The target was 2-C-methyl-D-erythritol 4-phosphate cytidylyltransferase from Marinimicrobia bacterium.

Target sequence: MNIAIILAGGSGTRFKSKIPKQYFKIGNKSIINYTIDSFEKSSQIDKIIIVVDKKYINQVSQENPQHIVVSGGKSRFESSYNGILACPKNCKKVLIHDAARPFVSQEIITSCIEALDNYEAVVTSIQTTDTVIKSKNMEVLQVEDRSQIFLNQTPQGFDYKTILNAHKNRAGSVTDDISLLDLDKTRCKVIKGSKKNIKITTNSDIQFAMNILNQN

Starting minibinder sequence: SIDAEHRAIKRRLLGTTEEMHRAAVARLRRAEASTDPTVSPAQKRRNIRDATMYVEWYGEFIQRLRDALA

Everything said here about binding comes from prediction, with structures and outcomes alike computed rather than measured.

## Trial 1: Positions 5, 58 and 64

The first trial, E5→D/Y58→K/R64→N, came out ahead of the starting binder in the prediction. In helix 1, D5 lost a hydrogen bond to target G172. In helix 2, K58 kept the tyrosine's bond to the backbone of target V69 but not its packing against I68, and N64 gave up bonds to target L85 and C87. Despite some new contacts elsewhere, the gain had no obvious explanation. This triple mutant became the working design.

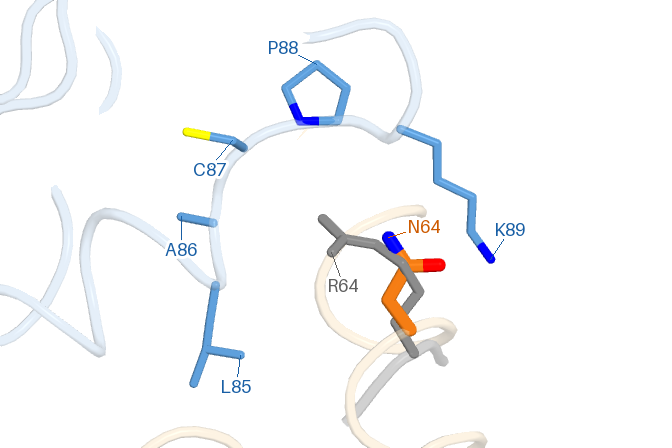
Binder R64→N is shown beside target L85 through K89, with the old side chain gray, the new one orange and target residues blue. Here and below, any dashes link polar atoms that lie close in one sampled model; only those that persist from model to model count as bonds in the text.

## Trial 2: Positions 9 and 20

Next came I9→M/M20→K, which scored far below the working design. Both sites lay in helix 1. M9 still rested against target E78 and Y81, while K20 kept target I57 but lost V69. A charge beside those hydrophobic residues may have been costly, though the methionine could also have contributed.

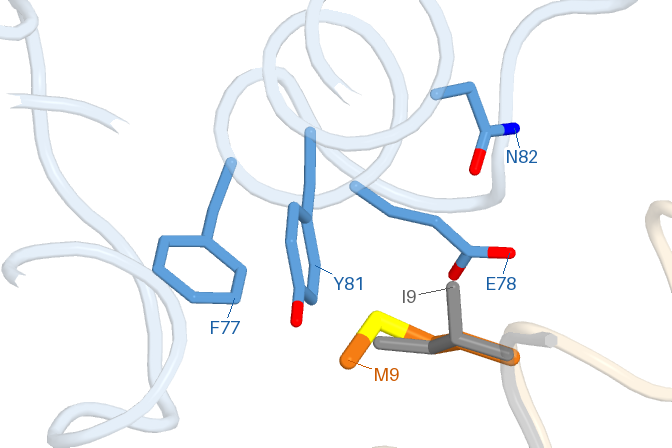
Binder I9→M is shown with target F77, E78, Y81 and N82.

## Trial 3: Positions 12 and 64

R12→K/N64→H was computed to be strongly unfavorable, and the binder could not be placed reliably. Its R12 had lain against target K74 and formed a salt bridge with E78, whereas its N64 had only grazed target K89. Lysine preserved the charge, so arginine's reach may have mattered, but the histidine could not be excluded.

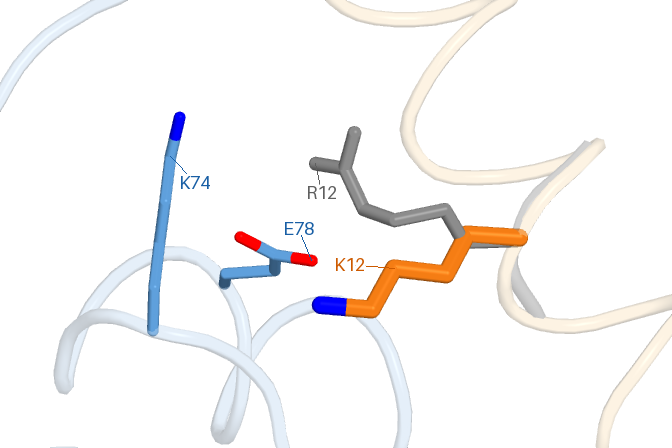
Binder R12→K appears beside target K74 and E78.

## Trial 4: Positions 9 and 61

With I9→T/F61→W, the binder fell far behind in the prediction and had no dependable pose. Its I9 had packed against target E78 and Y81, and its F61 against target V70, L85 and A86. Threonine offered less hydrophobic surface and tryptophan needed more room, so either could have spoiled the fit.

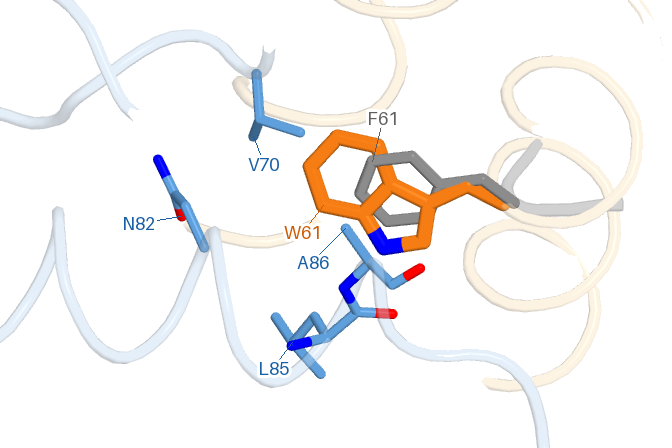
Binder F61→W is laid onto the earlier pose, near target V70, N82, L85 and A86.

## Trial 5: Position 64

Putting the arginine back, N64→R, scored about level with the working design. R64 hydrogen-bonded to the backbone of target L85, A86 and C87, yet brought no net benefit, perhaps because those bonds merely replaced bonds to water. This suggested that the first trial's gain had arisen elsewhere. The binder kept N64.

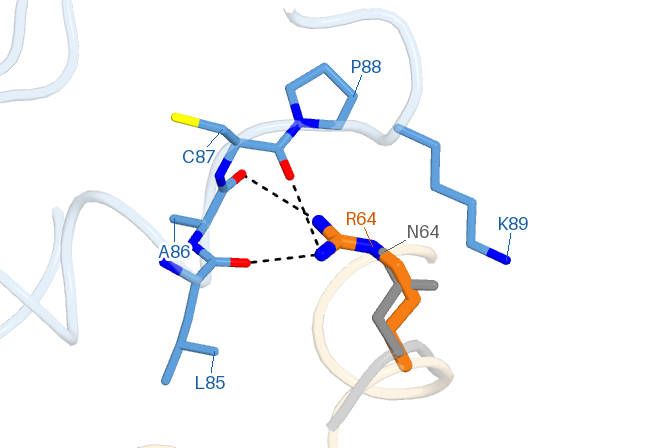
Binder N64→R is drawn with target L85 through K89.

## Trial 6: Positions 13, 53 and 54

L13→M/M53→I/Y54→W was far inferior by the score, leaving no trustworthy complex to inspect. Binder L13 had contacted target N82 and L85. Over in helix 2, M53 and Y54 had both leaned on target I68, with the tyrosine also bonding to the backbone of V69. The new shapes may have fitted poorly, but no single mutation could be blamed.

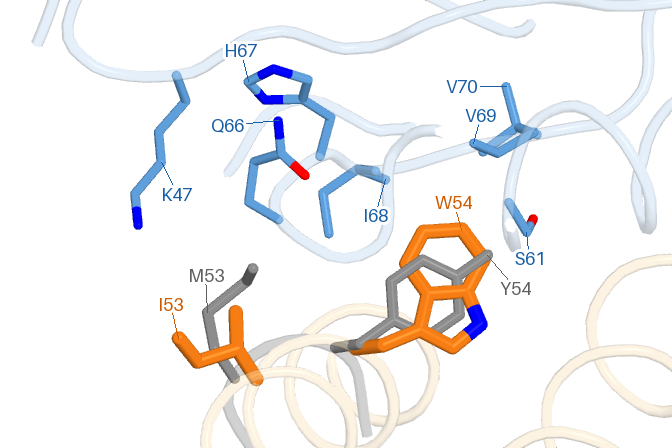
Binder M53→I/Y54→W appears with target K47, S61 and Q66 through V70.

## Trial 7: Positions 27, 50 and 57

R27→L/D50→Q/W57→M was expected to hurt badly. L27 lost the arginine's bond to the backbone of target P65, and Q50 only brushed that loop. Binder W57 had covered target K47, I49, I68 and P88 while bonding to the backbone of A86; methionine retained just I68. Losing that broad ring and its hydrogen-bond donor was a plausible cause, although it was not tested alone.

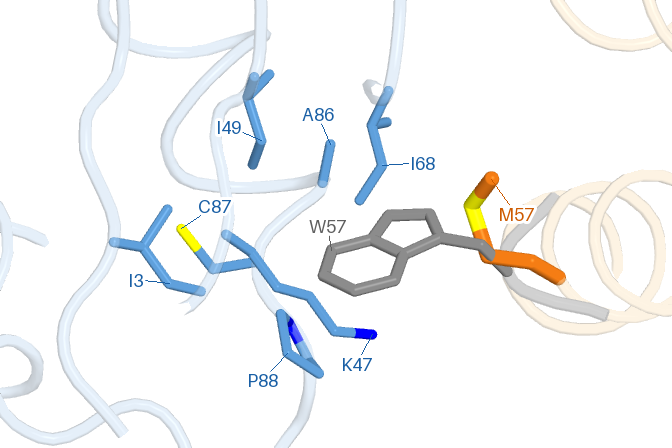
Binder W57→M is shown among target I3, K47, I49, I68 and A86 through P88.

## Trial 8: Positions 6 and 13

The helix 1 pair H6→F/L13→M scored far below the working design, with the binder's placement uncertain. Its H6 had packed against target Y81 and K168 and hydrogen-bonded to Y81 and the backbone of H167 and R170. Phenylalanine's ring could make no such bonds. Still, L13→M had also appeared in trial 6 and remained a suspect.

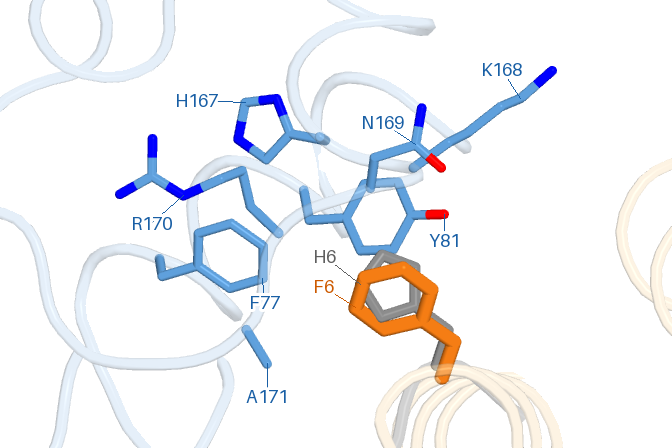
Binder H6→F is overlaid on the earlier pose, beside target F77, Y81 and H167 through A171.

## Trial 9: Positions 5 and 27

D5→A/R27→K was computed to be roughly neutral and was not kept. Alanine, like aspartate, only skimmed target A171. Lysine lost the arginine's hydrogen bond and most of its contact with target P65, suggesting that neither helix 1 position carried much of the interface.

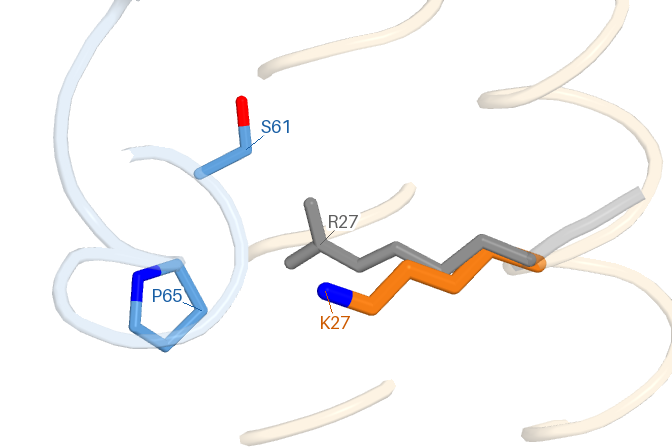
Binder R27→K is drawn near target S61 and P65.

## Trial 10: Positions 50, 58 and 61

In helix 2, D50→T/K58→E/F61→Y came out far behind in the prediction, without a convincing pose. D50 had rested on target P65 and Q66, and binder K58 had bonded to the backbone of target V69. Glutamate could not replace lysine as a donor, and tyrosine added a hydroxyl where the binder had met hydrophobic target V70, L85 and A86. Any of these changes might have mattered.

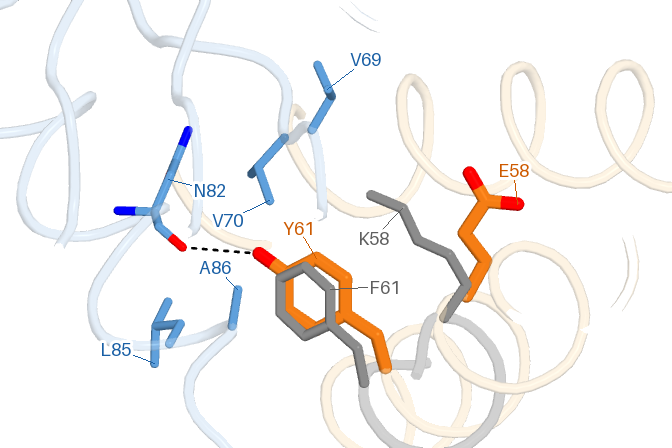
Binder K58→E/F61→Y appears with target V69, V70, N82, L85 and A86.

## Trial 11: Positions 6, 50 and 64

H6→Q/D50→N/N64→E was computed to be highly unfavorable, and the binder moved to a different pose. Q6 now touched target L85 and bonded to Y160, N50 had no stable partner, and E64 formed a salt bridge with target K47. Losing the histidine's bonds may have released an anchor for which these new contacts were poor compensation.

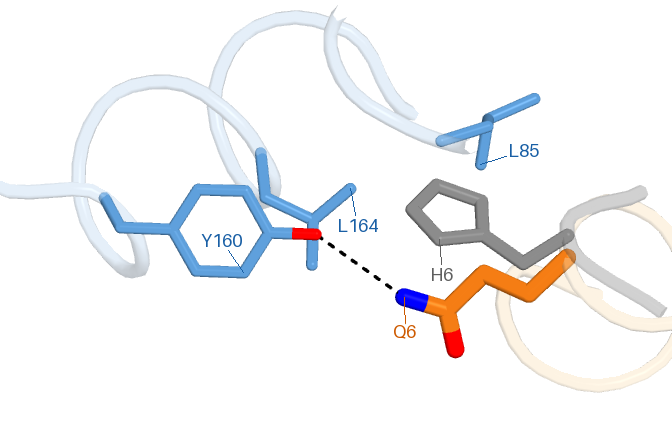
Binder H6→Q is shown near target L85, Y160 and L164, with the old binder laid onto the new pose.

## Trial 12: Positions 9, 12 and 54

By the score, I9→H/R12→D/Y54→F was greatly inferior, and no reliable pose emerged. The old contacts suggested possible reasons. Histidine made a packing residue more polar, aspartate put a negative charge where arginine had paired with target E78, and phenylalanine lacked a hydroxyl to offer target V69.

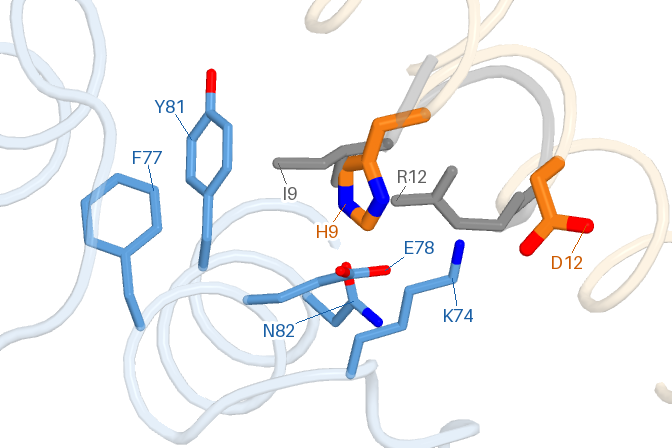
Binder I9→H/R12→D is superimposed on the earlier pose, with target K74, F77, E78, Y81 and N82.

## Trial 13: Position 10

The single mutation K10→R scored below the working design. The lysine, in helix 1, had packed against target L85. Arginine instead bonded to target Y81 and approached the positive K168, while binder H6 lost its own bond to Y81. Lost packing, repulsion and competition for the tyrosine could each have contributed.

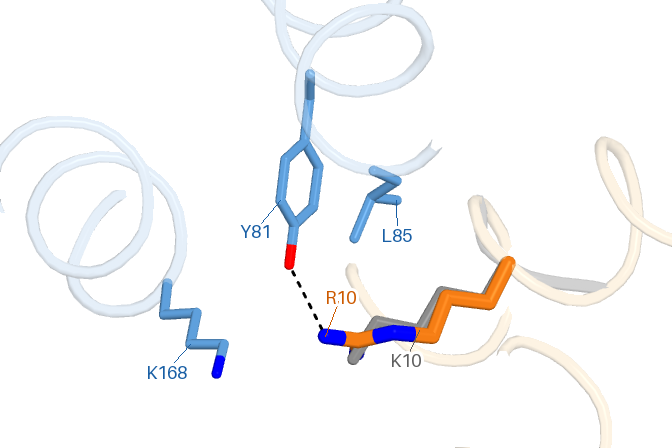
Binder K10→R is shown with target Y81, L85 and K168.

## Trial 14: Position 60

E60→L was expected neither to help nor to hurt. The glutamate in helix 2 had scarcely reached target P88, and leucine found no lasting contact, so its hydrophobic surface apparently had nothing to cover. The working design kept E60.

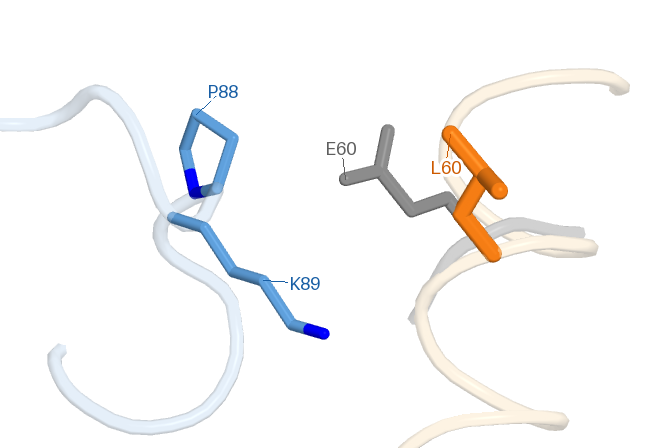
Binder E60→L appears near target P88 and K89.

## Trial 15: Positions 9, 13 and 20

I9→H/L13→T/M20→P finished far behind in the prediction. H9 and T13 both hydrogen-bonded to target N82, but binder positions 10 and 13 lost their packing on target L85, and P20 lost target V69. Polar bonds may have been a poor exchange for hydrophobic contact, and proline could also have strained helix 1.

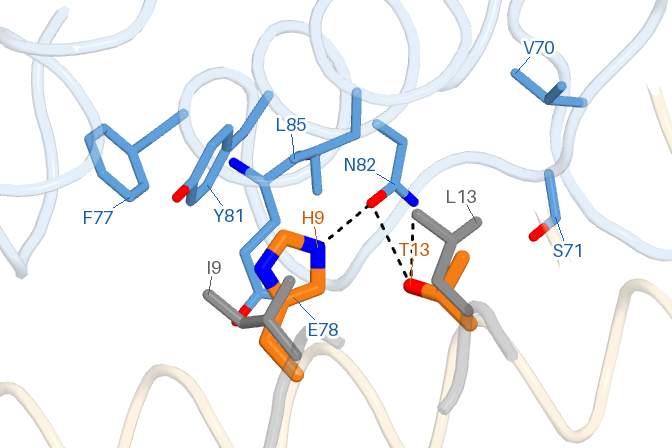
Binder I9→H/L13→T is drawn with target residues including E78, Y81, N82 and L85.

## Trial 16: Position 61

F61→L was computed to be favorable and entered the working design. Phenylalanine had touched target V70, L85 and A86, whereas leucine packed only on A86. Over in helix 1, however, I9 gained contact with target F77, and T16 bonded to target S71. The smaller side chain may have let the whole binder settle more comfortably.

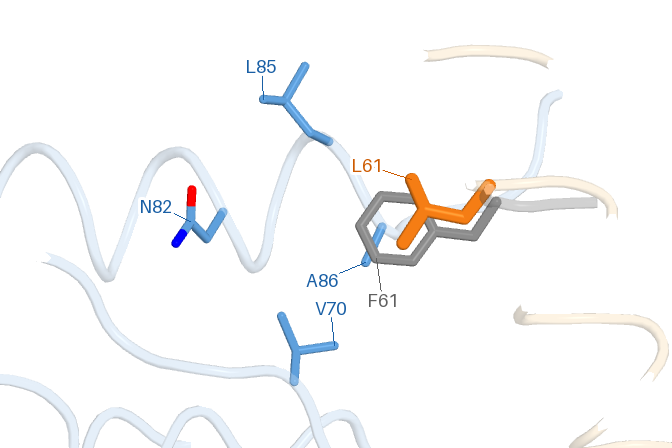
Binder F61→L is shown beside target V70, N82, L85 and A86.

## Trial 17: Positions 54 and 58

Y54→R/K58→Y scored above the working design that carried L61, and both mutations were kept. R54 packed against target S61 and P65 and bonded to the backbone of S61, N64 and H67. One helical turn along, Y58 took over the former role of Y54, resting on target I68 and bonding to the backbone of V69. Arginine's long, donor-rich side chain seemed suited to that stretch of backbone, but the credit belonged to the pair.

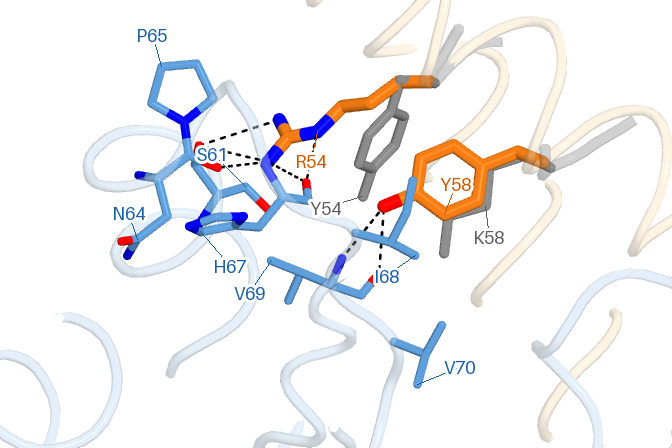
Binder Y54→R/K58→Y appears with target S61, N64, P65 and H67 through V70.

## The resulting design

The best design carried E5→D/Y54→R/F61→L/R64→N, with position 58 back at its original tyrosine, and came out far ahead of the start in the prediction.

Final sequence: SIDADHRAIKRRLLGTTEEMHRAAVARLRRAEASTDPTVSPAQKRRNIRDATMRVEWYGELIQNLRDALA

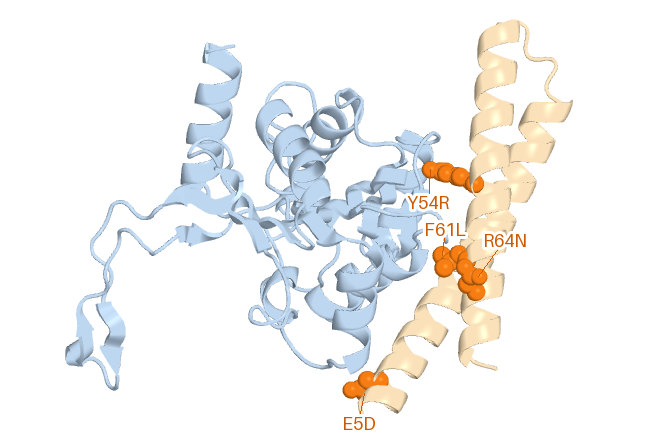
The whole final complex is shown with the target pale blue, the binder pale orange and side chains that differ from the start as orange spheres.

So what did this target want? In binder helix 1, the predictions favored a hydrogen-bonding H6 against the backbone of target H167 and R170, and R12 paired with target E78. They also favored hydrophobic I9 and L13, together with K10, along the target helix from F77 to L85. Farther along, binder T16 bonded to target S71, and binder M20 covered target I57. Of these preferences, only lysine over arginine at position 10 was tested alone.

In helix 2, the predictions favored a broad W57 over target I49 and I68, a compact L61 on target A86, and the pairing of R54 with Y58 to supply hydrogen bonds to the target backbone. Binder positions 5, 60 and 64 looked more forgiving.

The changes to avoid, mostly inferred from combined mutations, were replacing binder H6, R12 or W57, enlarging position 61, and putting polar residues or proline into the hydrophobic face of helix 1. Extra hydrogen bonds alone did not ensure better predicted binding.